The target is ketopantoate hydroxymethyltransferase.

Target sequence: MINQSFINDVATYIEQRISSVRINNSYVIDNFVVKEVQECCVAMEILVPHGSVDTITVIDLLDENGKVISTNDVVVPITSDTVILQSFEVMEG

Starting minibinder sequence: QETELELIADKDAEDGVLYIKQFTFIEDANGDLVFLLATINRFVVEKIDENGEEAKTRMRGRVVERREEELDEELEERVERARRRFERIRRRRQ

All structures here were computed rather than measured, so read every effect on binding as a prediction.

In the first step, the I20F form of the binder was predicted to grip the target less tightly than the starting design. Binder Ile20, on the second strand, rested against target Ile14. Phenylalanine kept that contact and added target Val10, but binder Leu18 lost target Phe6, and binder Val45 lost target Ile2. The ring may have unsettled nearby hydrophobic packing, although gains elsewhere make this uncertain. The starting design remained the parent sequence, meaning the best design so far, on which the next mutation was made.

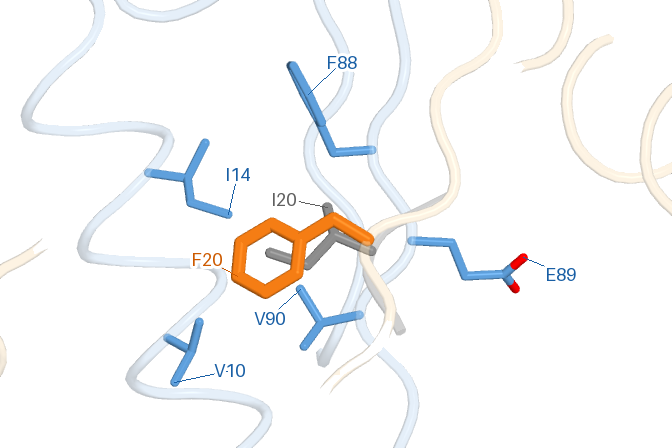
I20F is shown with the old side chain in gray, the new one in orange, and target residues including Val10, Ile14 and Phe88 in blue. Throughout, dashed lines are the polar contacts of just the one model drawn; only those that persist from model to model count as bonds in the text.

The I20H variant was predicted to lose a great deal of affinity and was set aside. Histidine lay against target Phe88 in place of Ile14, and binder Gln22 lost its hydrogen bond to target Gln86. A polar ring probably suited these greasy surroundings poorly, since burying its nitrogens without partners costs energy.

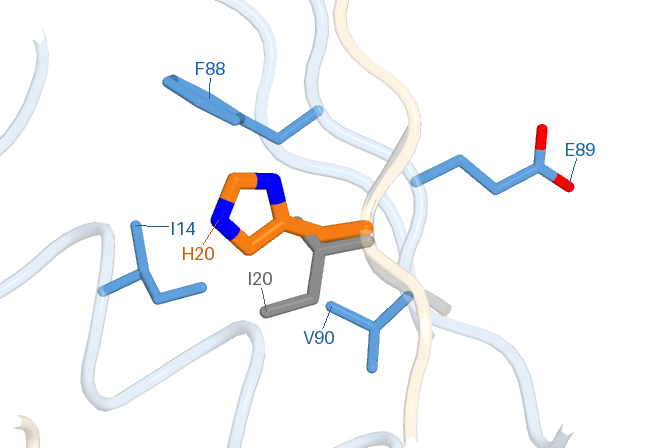
I20H is shown near target Ile14, Phe88 and Val90.

With V45Y included, the binder was expected to track the parent sequence closely. Binder Val45, on the third strand, touched target Ile2 and Phe6, whereas tyrosine touched only Phe6. The larger side chain brought no evident advantage, and valine stayed.

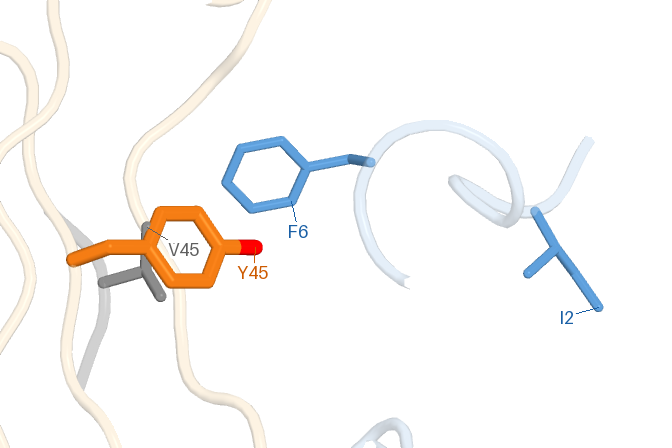
V45Y is shown beside target Ile2 and Phe6.

Engineered into the parent sequence, the F35I mutation roughly preserved predicted binding. Binder Phe35, on the third strand, had leaned on target Val74 and Val76, while isoleucine made no lasting contact with the target. Binder Ile26 picked up target Thr82 and Ile84, which may have offset the loss. The mutation was not kept.

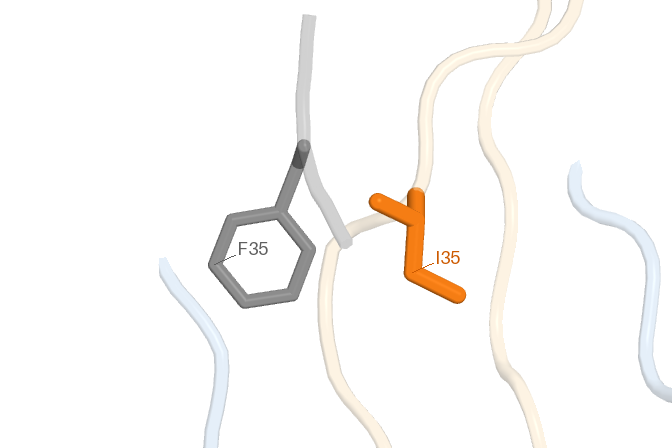
F35I is shown with the old binder overlaid on the new pose and no target residue near enough to draw.

The M59L form was modeled as gripping the target about as tightly as the parent sequence. Binder Met59, on the fourth strand, only grazed target Phe6, and leucine settled against target Val10. Either hydrophobic side chain seemed acceptable beside this target helix, and methionine was retained.

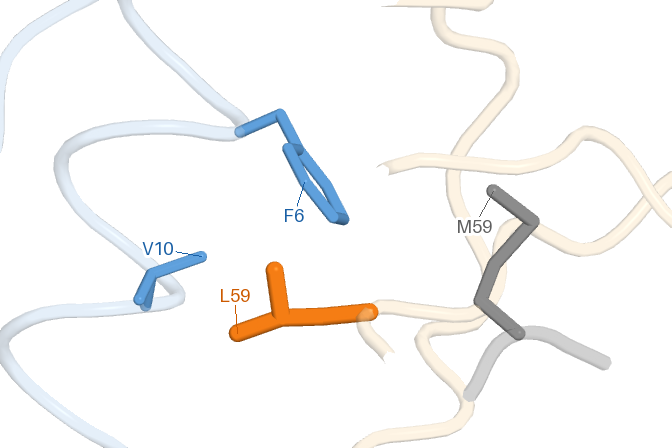
M59L is shown near target Phe6 and Val10, with the old binder overlaid on the new pose.

The I20W variant was predicted to keep about the affinity of the parent sequence and was not adopted. Tryptophan reached beyond target Ile14 to Ile69 and Phe88. However, binder Val17 lost its backbone hydrogen bond to target Gly93, and binder Leu18 and Val45 shed the same contacts as with phenylalanine. Size alone therefore could not explain position 20. Tryptophan's wider hydrophobic reach may have repaid a disturbance that the smaller rings could not.

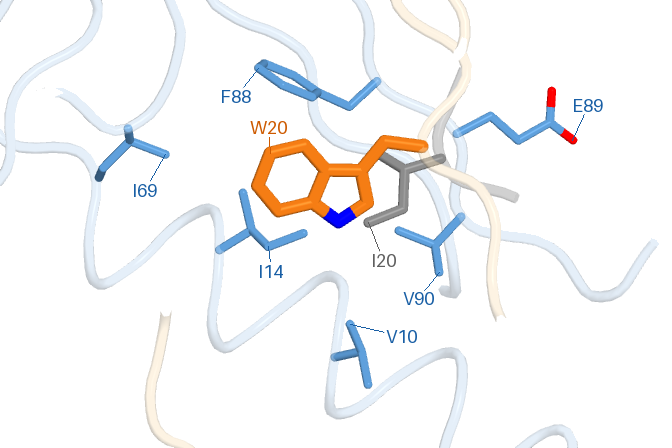
I20W is shown among target Val10, Ile14, Ile69 and Phe88.

With N41Y included, the binder was expected to outbind the parent sequence. Binder Asn41, on the third strand, had no stable partner on the target, but tyrosine formed a hydrogen bond with target Ser70. Its greater length probably carried a polar group across a gap that asparagine could not span. A salt bridge also appeared between binder Lys11 and target Asp9. N41Y was carried forward.

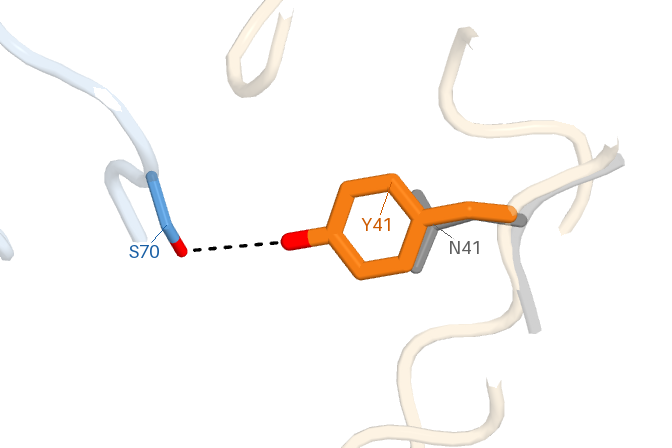
N41Y is shown beside target Ser70.

Built into this new parent sequence, the L5W mutation tightened predicted binding. Binder Leu5, on the first strand, only brushed target Tyr13, Ile14 and Ile69. Tryptophan pressed against Ile14 and Ile69 and hydrogen-bonded to the backbone of Ile69. Its broad indole ring plausibly filled space that leucine had left open. L5W joined N41Y in the parent sequence.

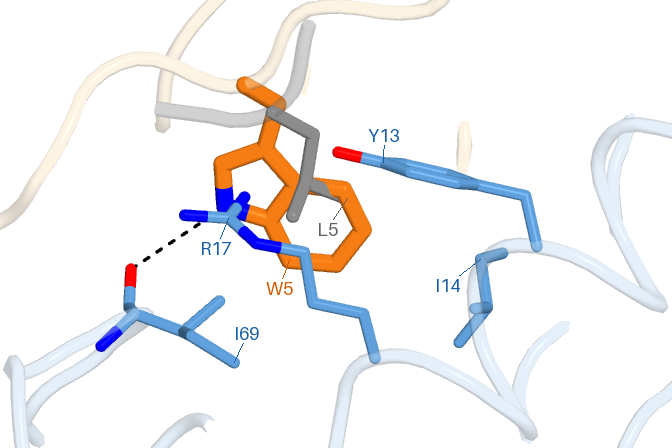
L5W is shown among target Tyr13, Ile14, Arg17 and Ile69.

In the next step, the V17Y form was predicted to hold the target less tightly and was dropped. Binder Val17, on the second strand, shared a backbone hydrogen bond with target Gly93, and tyrosine did the same. The contacts did not explain the loss.

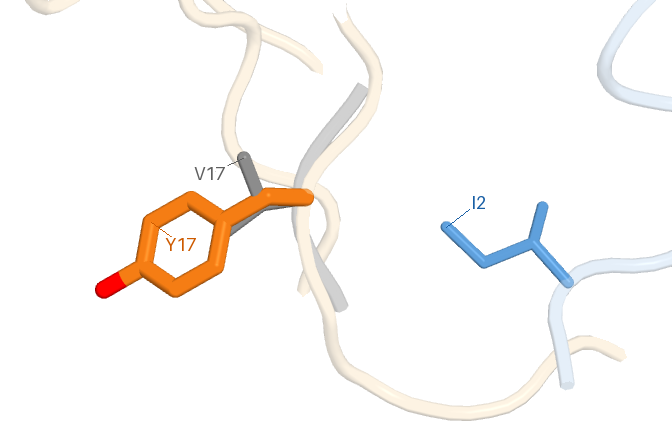
V17Y is shown near target Ile2.

The R78L variant was computed to have much the same affinity as the parent sequence. Arg78, on the binder's helix, formed a salt bridge with target Glu89 and lay against target Met91. Leucine kept only the Met91 contact, suggesting that this charge pair added little, as is common when water competes for both partners. Arginine stayed.

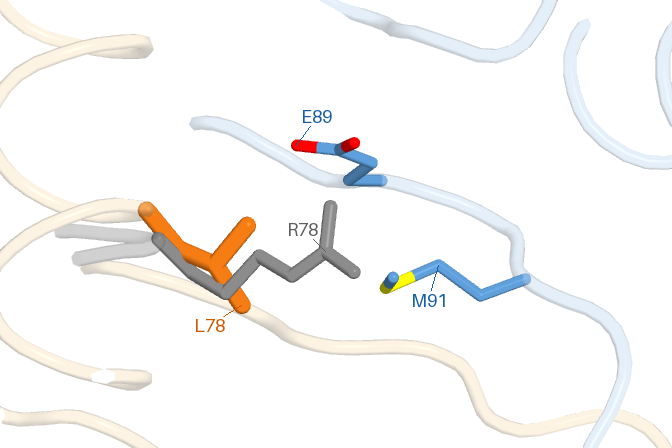
R78L is shown beside target Glu89 and Met91.

Once T57V was included, the binder was predicted to outperform the parent sequence, and the mutation was kept. Both threonine and valine at this fourth-strand position contacted target Phe6. They are similar in shape, but valine has a methyl in place of the hydroxyl, which probably made it a better neighbor for an aromatic ring. Binder Trp5 also traded its contacts with target Ile69 for packing against target Tyr13, so its hydrogen bond appeared dispensable.

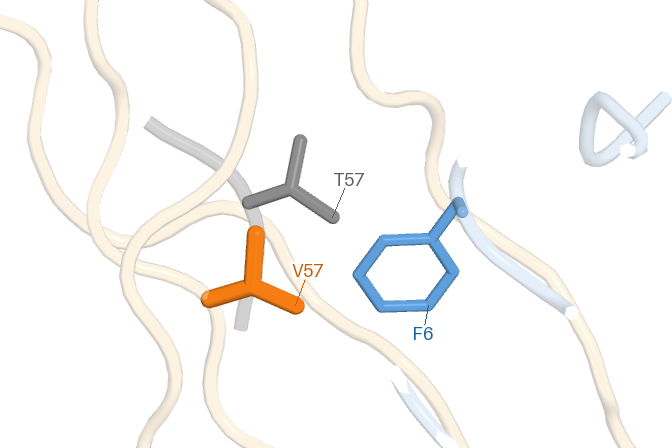
T57V is shown next to target Phe6.

Introduced into the parent sequence, the F25L mutation left modeled binding about the same and was not retained. Binder Phe25, on the second strand, met target Leu85 through both a backbone hydrogen bond and side-chain packing. Leucine preserved both, so an aromatic ring seemed unnecessary here.

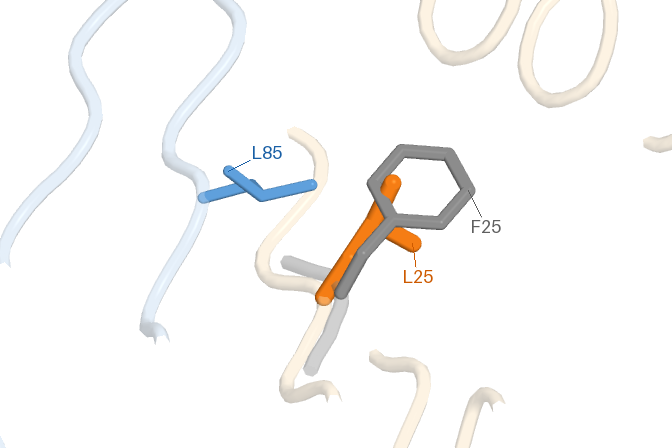
F25L is shown beside target Leu85.

The A82R form was predicted to grip the target far less tightly and was discarded. Ala82, on the binder's helix, lightly touched target Ser87, while arginine merely skimmed target Glu89. Farther along the helix, binder Arg92 lost its salt bridge to target Glu36, and binder Arg93 lost target Val34. A long, charged side chain may have lacked room and shifted the helix against the target's sheet.

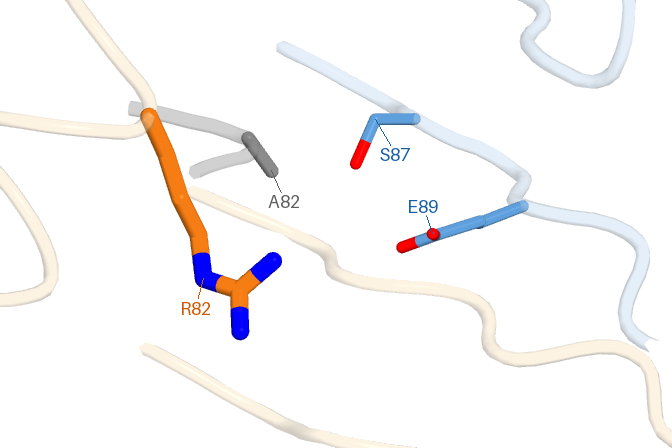
A82R is shown near target Ser87 and Glu89.

The F86L variant was expected to lose much of the affinity of the parent sequence. From the binder's helix, Phe86 spread across target Ala43, Glu45, Leu85, Gln86 and Ser87. Leucine reached only Ala43 and Leu85, and binder Ile89 lost target Val34. The flat ring probably anchored the helix across two target strands in a way leucine could not, and phenylalanine stayed.

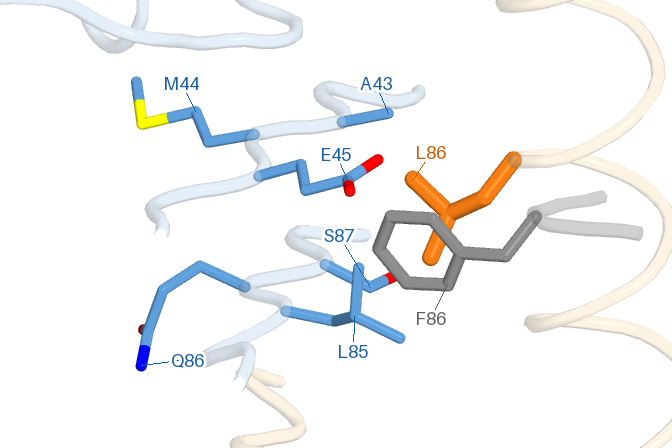
F86L is shown with target Ala43, Glu45, Leu85, Gln86 and Ser87.

With E14R in place, the binder was predicted to stay level with the parent sequence. Binder Glu14, in a loop, touched target Met1 and hydrogen-bonded to its backbone. Arginine kept the touch without the bond, suggesting that neither that bond nor the sign of the charge mattered much. The mutation was left behind.

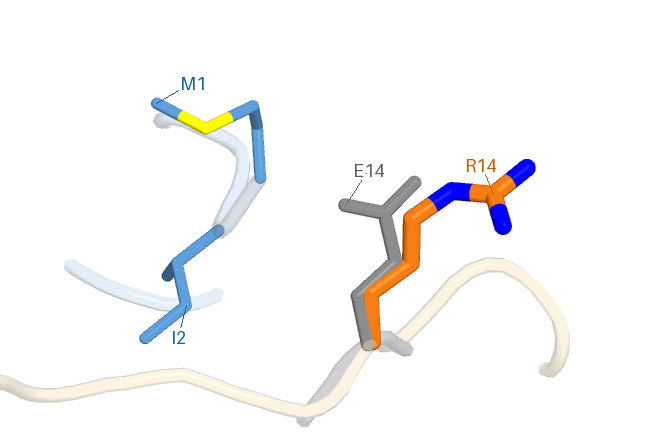
E14R is shown near target Met1 and Ile2.

Engineered into the parent sequence, the T24I mutation loosened predicted binding and was not kept. Binder Thr24, on the second strand, hydrogen-bonded to target Gln86. Isoleucine touched target Gln86 and Asn72 but had no hydroxyl to offer. Hydrogen bonds from binder Gln22 and Tyr41 to target Ser70, and from binder Thr39 to target Asn72, also disappeared. Threonine thus seemed to support a polar network that extra hydrophobic contact could not replace.

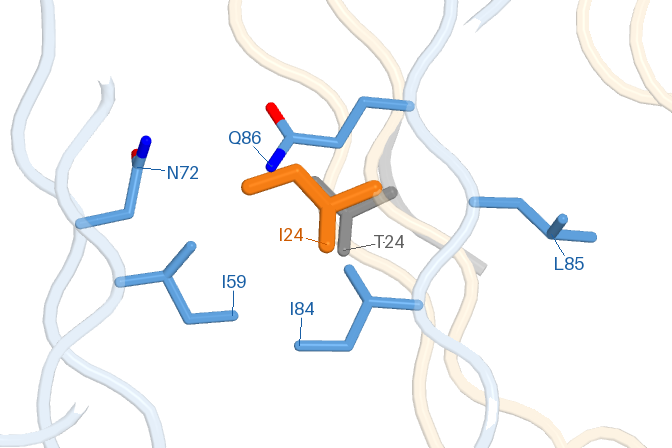
T24I is shown among target Asn72, Ile84, Leu85 and Gln86.

The E27Y form was modeled as holding the target far less tightly and was set aside. Like binder Glu27 on the second strand, tyrosine made a backbone hydrogen bond with target Val83, and it added contact with target Leu85. Elsewhere, binder Gln22, Arg78 and Ile89 lost their interactions with target Gln86, Glu89 and Val34, respectively. The ring may have nudged the wider interface, though these changes did not clearly account for so large a drop.

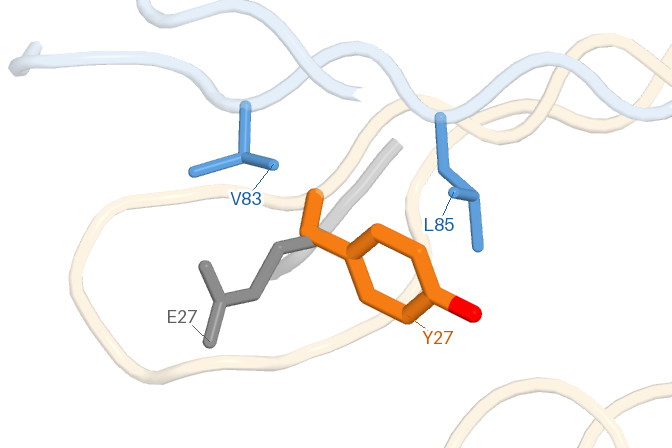
E27Y is shown beside target Val83 and Leu85.

The best design overall carried L5W/N41Y/T57V. It was predicted to bind far better than the starting design, and its interface was modeled with confidence.

Final sequence: QETEWELIADKDAEDGVLYIKQFTFIEDANGDLVFLLATIYRFVVEKIDENGEEAKVRMRGRVVERREEELDEELEERVERARRRFERIRRRRQ

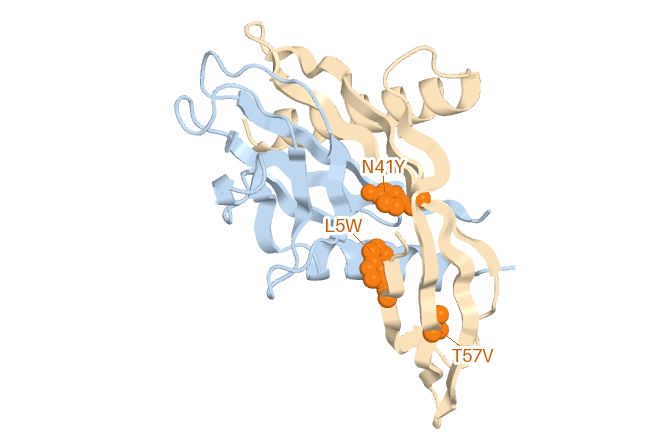
The final complex is shown with the target in pale blue, the binder in pale orange, and the side chains of L5W/N41Y/T57V as orange spheres.

Taken together, the predictions favored a binder whose second strand, from Val17 to Glu27, paired backbone to backbone with the target between Gly93 and Val83. Beside that strand, they favored hydrophobic cover for the target helix bearing Phe6, Val10, Tyr13 and Ile14. Binder Leu7 and Leu18 supplied part of it, and it was improved by a large aromatic at binder position 5 and a small nonpolar side chain at 57. Binder position 20 did best with isoleucine or tryptophan.

Around target Ser70, Asn72 and Gln86, the models preferred hydrogen-bonding partners, notably binder Thr24 and the long-reaching Tyr41, alongside Gln22 and Thr39. On the binder's helix, they preferred a small residue at 82 and an aromatic ring at 86. Binder positions 14, 25, 35, 45, 59 and 78 each tolerated the one substitution tried. The predictions argued against histidine or phenylalanine at binder position 20, tyrosine at 17 or 27, replacing the polar Thr24 with isoleucine, putting arginine at 82, and shrinking Phe86 to leucine.